# Fitting a nanobody to mouse Josephin-2

A glutamate on a loop of mouse Josephin-2 marked the site for this nanobody: one acidic side chain, met by a lysine, an arginine and a tyrosine from the binder's three CDR loops. Every structure and outcome here was computed, and none came from a binding experiment.

Target sequence: MSQAPEARPSPPSVYHERQRLELCAVHALNNVLQEQLFSQEAADEICKRLAPDSRLNPHRSLLGTGNYDVNVIMAALQGLGLAAVWWDRRRPLSQLALPQVLGLILNLPSPVSLGLLSLPLRRRHWVALRQVDGIYYNLDSKLRAPEALGDEDGVRTFLAAALAQGLCEVLLVVTKEVEEAGCWLNTS

Starting nanobody: QLQLVESGGGLVQAGGSMRLSCAASGTINDFYMGWHRQAPGKQRELVAKIFLLASNYDDSVKGRFTISRDNTKNTVYLQMNSLKVEDTAVYYCAARDIRNVRKIYWGQGTQVTVSS

The predicted pose of the binder on its target:
């Protein structure tokens, strides 16, 4: 084989981490970035920096519940030199300039079951969405494989459905340049 | 398009050290940068990668190799210590734009030969 770099055809083109534990925030970060950049250890280090008083209050549920909250996700992105922008759910999704975002991280309710009983409780779950080679994918770590959403209309349809069900929050992952320019929003 | 030029390869005795350099023709801030190697008859494998403040290593080189970058020179380095004969390979610099992860830019490669 005299060809130096891999050109094509190539095997799996979409990086997707599957969750086996309650590390969905770490998986969402890696899936949206399409690279294994964060581990549980890295996320824990971020948690320590966000709560530098280590007097060990074991009852602080926001950072110690076994899931990482949005502050950890935003700090991780900021530490890389990226930015995160909350999408205002009151805006029509046509105003979302999808080509300007690297990806999206959604916070969704997830059902809780105990044996045969479906509990009236919802657990929060982090899900990455991102375009790879012209196709948007649902990269939810609970899925066995990436789910193709199609083009921009496909992802807008997915987002509209998720937002319509309530308790859905959308975080846009962008570069610092895009954040400062505000060009993730179609206003011009 | 981004061009990558490796340098620093050559012949070294086992236990020795060597530093590879990869000079990029433009800013690499938004690129995943990495070093891969290909030994004769083997598939190309990732050795180390770096993006902004994060770096990762293949298990076979942890503790011996260090990847780093100099943003003022748009250059990525691979410091290789405690070299072994099995580290003999052509080493390639690779770059992937975070916005277009399917596009991989490769250098021409630099030969590293470790003699016993």
């Amino acid at each position: 084989m005299s060809q130096a770099p891999e050109a094509r055809p190539s095997p799996p083109s979409v990086y997707h981490e599957r969750q086996r534990l309650e590390l969905c925030a770490v998986h969402a970060l890696n899936n949206v970035l399409q690279e294994q950049l964060f581990s549980q250890e890295a996320a824990d280090e971020i948690c320590k920096r966000l709560a530098p008083d280590s007097r060990l209050n074991p009852h602080r549920s926001l950072l110690g519940t076994g899931n990482y909250d949005v502050n950890v996700i935003m700090a991780a992105l900021q530490g890389l030199g990226l930015a995160a922008v909350w999408w205002d759910r009151r805006r029509p999704l046509s105003q979302l300039a999808l080509p300007q975002v690297l990806g999206l991280i959604l916070n969704l309710p997830s059902p809780v079951s105990l044996g045969l009983l479906s509990l009236p409780l919802r657990r929060r779950h982090w899900v990455a969405l991102r375009q790879v080679d012209g196709i948007y994918y649902n990269l939810d770590s609970k899925l066995r494989a990436p789910e193709a959403l199609g083009d921009e209309d496909g992802v807008r349809t997915f987002l509209a459905a998720a937002l319509a069900q309530g308790l859905c929050e959308v975080l846009l992952v962008v570069t610092k340049e895009v954040e400062e320019a505000g060009c993730w929003l179609n206003t011009s | 398009q981004l061009q990558l030029v490796e340098s620093g390869g050559g012949l070294v005795q086992a236990g020795g050290s060597m530093r590879l350099s990869c000079a990029a023709s433009g800013t690499i801030n938004d690129f995943y940068m990495g070093w891969h190697r290909q030994a004769p008859g083997k598939q190309r494998e990732l050795v180390a990668k770096i993006f902004l403040l994060a770096s990762n290593y293949d298990d076979s080189v942890k503790g011996r190799f260090t990847i780093s970058r100099d943003n003022t020179k748009n250059t990525v380095y691979l410091q290789m210590n405690s070299l072994k004969v099995e580290d003999t390979a052509v080493y390639y610099c690779a770059a992937r734009d975070i916005r277009n992860v399917r596009k991989i830019y490769w250098g021409q490669g630099t030969q590293v030969t470790v003699s016993s």

Numbering runs sequentially along each chain, with no antibody scheme. The glutamate was the target's Glu35, and its binder partners were Tyr32 in CDR1, Lys49 in CDR2 and Arg96 in CDR3. CDR2 also faced the target's Leu37 and Leu80, while CDR3 reached the target's Leu102 and Asp133. Each mutant was made from, and compared with, the best design so far, called the template.

## The CDR3 tip and its neighbors

The first mutant, R99T in CDR3, was a poorer predicted binder. Arg99 had rested against the target's Leu102, whereas threonine only grazed that leucine and Arg130. The short side chain probably lacked the reach to cover this surface, and new contacts near the target's N-terminus did not compensate.

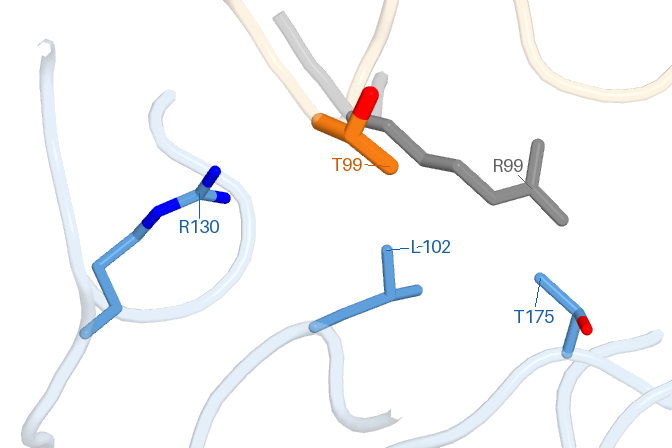
R99T beside the target's Leu102, Arg130 and Thr175, with the old side chain gray, the new one orange and target residues blue. Throughout, dashed lines are the polar contacts of just the one model drawn; some don't hold up in repeat predictions, and the text doesn't count them.

Combining L53E in CDR2 with R99L and V101I in CDR3 was predicted to diminish binding sharply. In the template, Leu53 had brushed the target's Gly79, while Arg99 and Val101 lay against the target's Leu102 and Gln34, respectively. The mutant could not be placed reliably, so no single edit could be blamed.

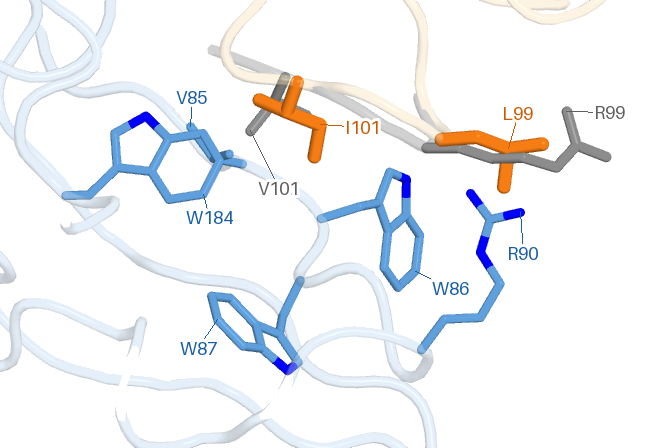
V101I and R99L, with the old binder laid onto the new pose near the target's Val85, Trp86, Trp87, Arg90 and Trp184.

## CDR2 and the target's Leu37 and Leu80

K49R and F51V, both in CDR2, left predicted binding about the same. Arg49 kept the salt bridge to the target's Glu35 and added a hydrogen bond to the backbone of neighboring Gln36. Val51 settled against the target's Leu37, which phenylalanine had only skimmed. The pose shifted, the added contacts brought no clear benefit, and neither edit was kept.

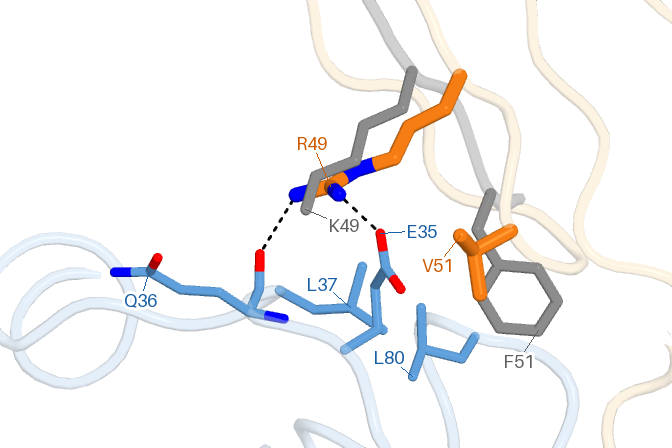
K49R and F51V with the target's Glu35, Gln36, Leu37 and Leu80.

For A54Y, also in CDR2, the predicted effect was positive. Alanine had hardly reached the target's Leu80, but in a shifted pose the tyrosine lay against the target's Leu37. A larger side chain plausibly shielded more of this greasy patch from water. This mutant became the template.

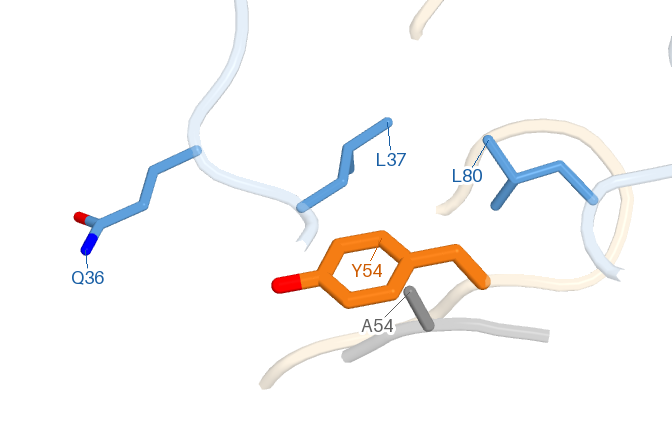
A54Y with the target's Gln36, Leu37 and Leu80.

Next door, L53E alone was predicted to diminish binding. Leu53 had been leaning on the target's Leu80, while glutamate made only glancing contact with the target's Gly79. The pose moved, parting Tyr54 from the target's Leu37 and breaking the salt bridge between binder Arg102 and target Asp133. Trading a hydrophobic contact for a charge seemed to unsettle this template well beyond the edited position.

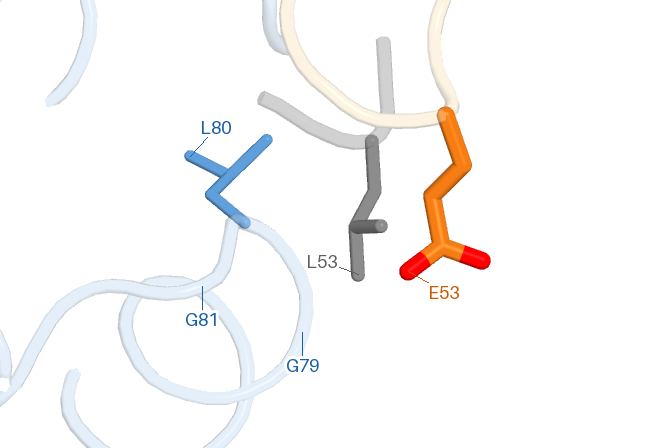
L53E with the target's Gly79, Leu80 and Gly81.

Y54L made no appreciable difference to predicted binding. Leucine retained the contact with the target's Leu37 and added the nearby Phe38 and Leu80, suggesting that the patch did not require an aromatic ring. Elsewhere, binder Arg44 came close to target Arg8, a pairing of like charges that may have offset any gain. The template kept Tyr54.

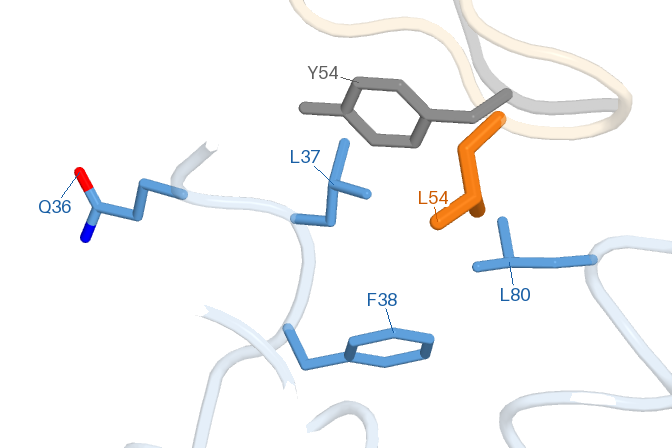
Y54L with the target's Gln36, Leu37, Phe38 and Leu80.

## Around the target's Leu102 and Glu35

I98W in CDR3 had a strongly negative predicted effect. Ile98 had nestled against the target's Leu102 while its backbone formed a hydrogen bond with the target's Arg130. With tryptophan, no dependable pose emerged. The bulky ring may not have fitted where the main chain approached the target so closely.

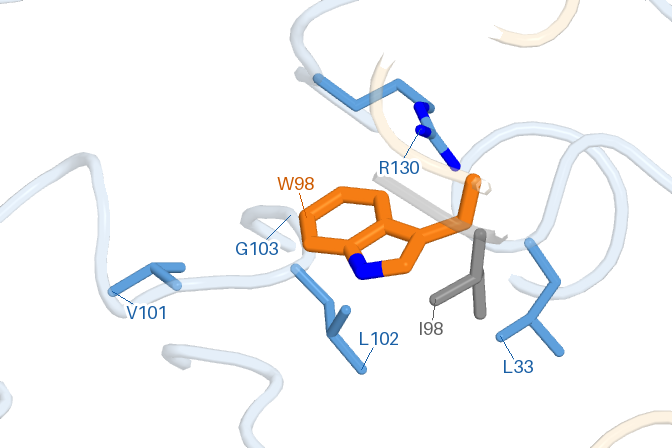
I98W among the target's Leu33, Val101, Leu102, Gly103 and Arg130.

A mutant with one edit in each CDR, Y32F, L53E and R99W, was neither a better nor a poorer predicted binder. Phe32 stayed against the target's Glu35 but lacked the hydroxyl that had bonded to the backbone of target Leu33. Position 53 moved from the target's Leu80 to Gly79. Trp99 spread across the target's Val101, Leu102 and Thr175, where arginine had covered only the leucine. Gains and losses may have cancelled in the shifted pose, and the template stayed unchanged.

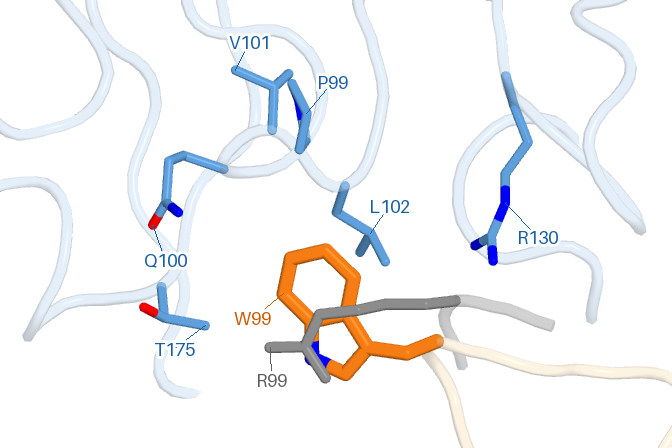
R99W with the target's Pro99 to Leu102, Arg130 and Thr175.

Joining Y32F and L53E to I104T in CDR3 gave a far poorer predicted binder. The edits removed Tyr32's hydroxyl, which had bonded to target Leu33, and the leucine that had met target Leu80. Ile104 had made no stable contact with the target, though it might have supported the loop. With the mutant's placement uncertain, contacts could not explain the size of the drop.

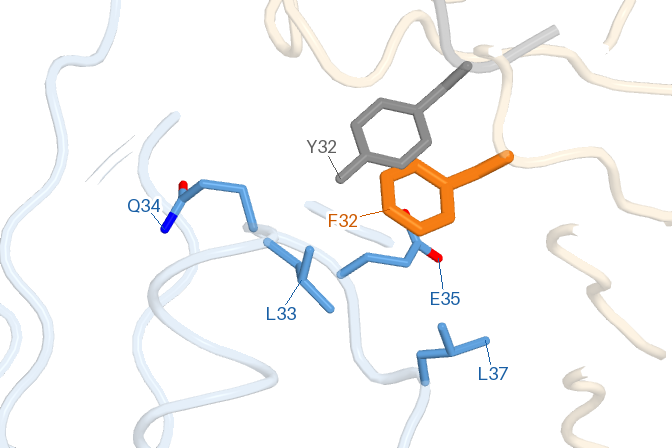
Y32F with the target's Leu33, Gln34, Glu35 and Leu37.

## The CDR3 arginines

L53V in CDR2, together with R96N and R102Y in CDR3, was predicted to diminish binding greatly. Arg96 and Arg102 had formed salt bridges with the target's Glu35 and Asp133, and Leu53 had touched the target's Leu80. No trustworthy pose remained. Losing both positive charges opposite acidic residues was a likely cause, although the three edits were not tested separately.

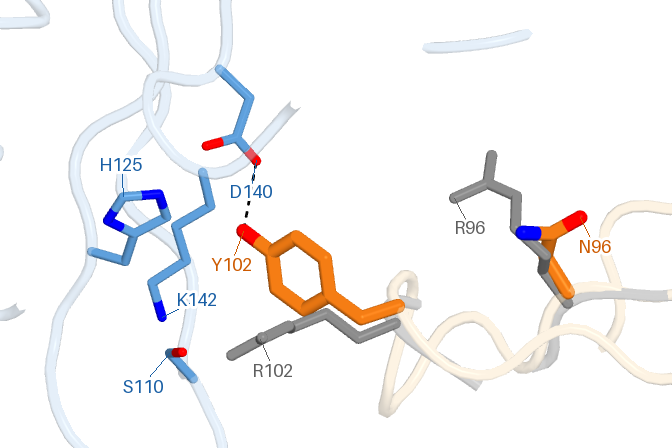
R102Y and R96N, with the old binder laid onto the new pose near the target's Ser110, His125, Asp140 and Lys142.

For Y32W in CDR1 with V101L and R102F in CDR3, the predicted effect was severely negative. Two edits enlarged side chains that had sat against the target's Glu35 and Gln34, and the third removed the charge paired with the target's Asp133. Crowding, the lost salt bridge or both could have been responsible, but the modelled complex was too uncertain to tell.

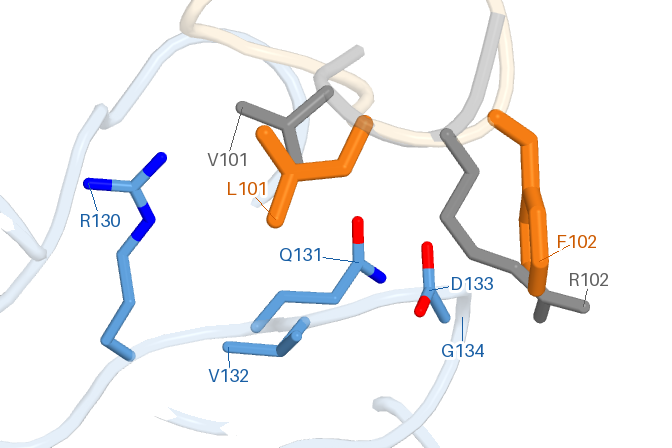
R102F and V101L, with the old binder laid onto the new pose beside the target's Arg130 to Gly134.

## CDR2 and CDR3 across the site

N29I in CDR1, L52G in CDR2 and R99W in CDR3 were together predicted to boost binding. Where Arg99 had met only the target's Leu102, tryptophan also covered the target's Gln100, Val101 and Thr175. Gly52 gave up leucine's contacts along the target's Leu80 to Leu82, keeping only a light touch on Gly79 and Leu80. As the pose shifted, Leu53 gained a backbone-to-backbone hydrogen bond with target Gly79, and Tyr54 moved from target Leu37 to Phe38. Position 29 had no lasting contact before or after.

Glycine may have let CDR2 settle closer while tryptophan buried more surface, but the credit belonged to the set. All three edits entered the template.

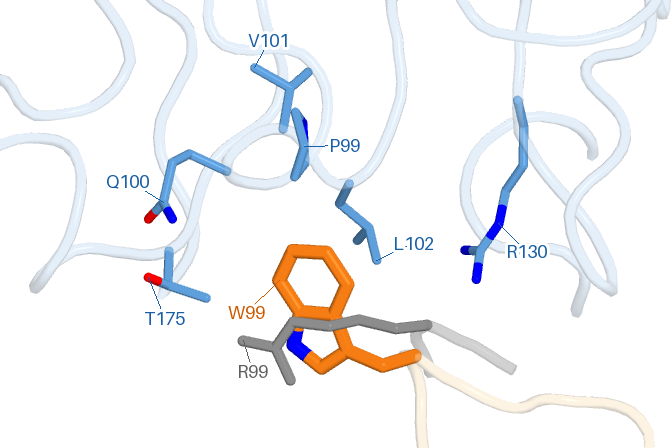
R99W with the target's Gln100, Val101, Leu102 and Thr175.

K49Q and N56F in CDR2, with R102H in CDR3, produced a poorer predicted binder. Gln49 and His102 still reached the target's Glu35 and Asp133, but through hydrogen bonds in place of salt bridges. Phe56 found no steady partner, where asparagine had grazed the target's Gln36 and Leu37. The result suggested that these acids preferred charged partners, without isolating any one edit.

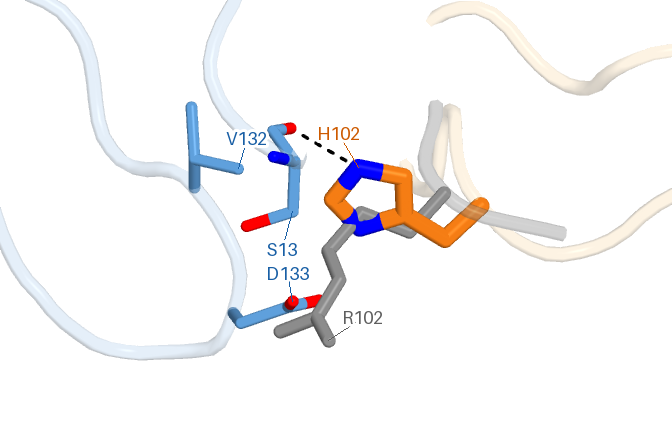
R102H with the target's Ser13, Val132 and Asp133.

The predicted effect of W99Y, alone in CDR3, was negative. Tyrosine held on to the target's Leu102 and Thr175 but lost Gln100 and Val101, and binder Phe51 slipped off target Leu37. This single edit showed that tryptophan mattered in this template, probably because its double ring spanned more of the patch. Trp99 stayed.

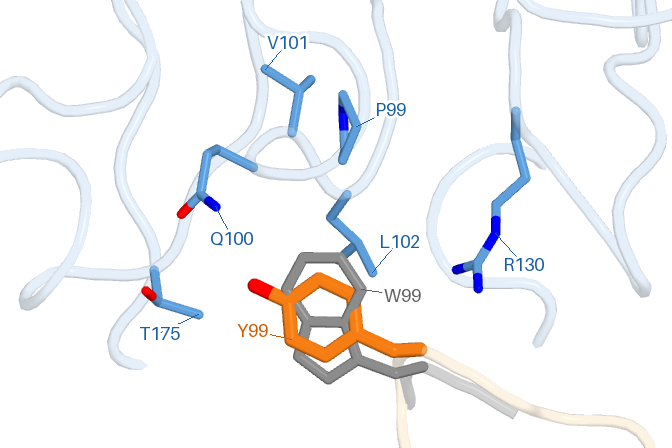
W99Y with the target's Pro99 to Leu102, Arg130 and Thr175.

## CDR1 and CDR2 beside the target's Leu33 and Gly79

Y32F and L53E, now without a third edit, made a better predicted binder. Phe32 lost the hydrogen bond to the target's Leu33 but still lay against that residue and Glu35. Glu53 preserved the backbone bond to target Gly79, and Tyr54 regained target Leu37. Position 53 now worked largely through its main chain, which may explain why glutamate was tolerated here, though the contacts did not clearly account for the gain. Both edits were carried forward.

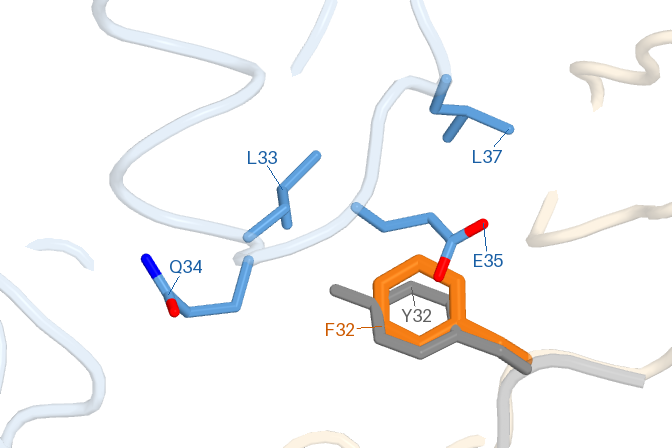
Y32F beside the target's Leu33, Gln34, Glu35 and Leu37.

F32Y and E53L, reversing those edits, were combined with Y54L, and the trio was predicted to boost binding. Tyr32 recovered its bond to the backbone of target Leu33, and Leu53 kept the one to target Gly79. Leu54 sat against the target's Leu37, Phe38 and Leu80, a smaller footprint than tyrosine's, so fit may have mattered more than breadth. Across these two improving steps the only net edit was Y54L, which had been neutral in an earlier template.

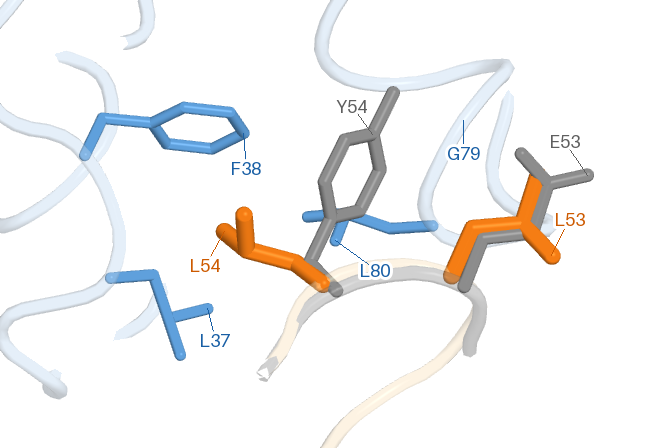
Y54L and E53L, with the old binder laid onto the new pose beside the target's Leu37, Phe38, Gly79 and Leu80.

## The whole interface

That last mutant was the best design, a far better predicted binder than the start, with a confidently modelled interface. It differed from the starting nanobody by N29I, L52G, A54L and R99W.

Final nanobody: QLQLVESGGGLVQAGGSMRLSCAASGTIIDFYMGWHRQAPGKQRELVAKIFGLLSNYDDSVKGRFTISRDNTKNTVYLQMNSLKVEDTAVYYCAARDIWNVRKIYWGQGTQVTVSS

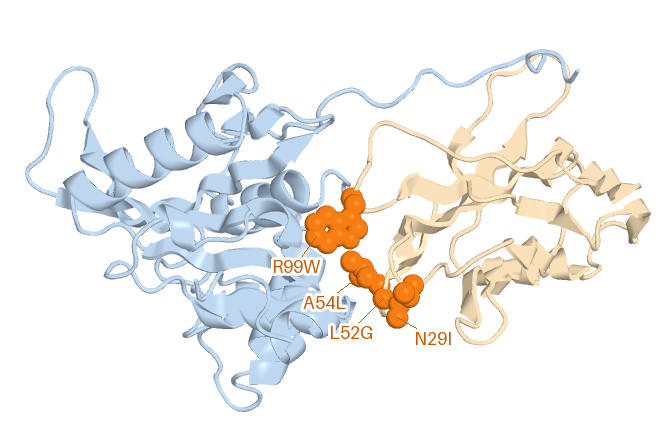
The final complex, with the target pale blue, the binder pale orange and the side chains that differ from the start as orange spheres.

The predictions favored positive charges opposite the target's acids: binder Lys49 and Arg96 at Glu35, and binder Arg102 at Asp133. Arginine also appeared acceptable at 49. Every mutant that removed some of these charges fared worse, although each carried several edits.

They also favored covering two hydrophobic patches. Tryptophan at binder position 99 suited the surface around the target's Leu102, alongside the more compact Ile98. Leucine or tyrosine at binder position 54 suited the target's Leu37, Phe38 and Leu80, with leucine ahead in the final setting. That setting included Gly52 and a backbone bond from position 53 to target Gly79, and it accepted tyrosine or phenylalanine at binder position 32.

The changes to avoid, by these predictions, were tryptophan at binder position 98, a side chain with less reach at 99, neutral replacements for the salt-bridging residues, and glutamate at 53 when the leucine there still rested on the target's Leu80.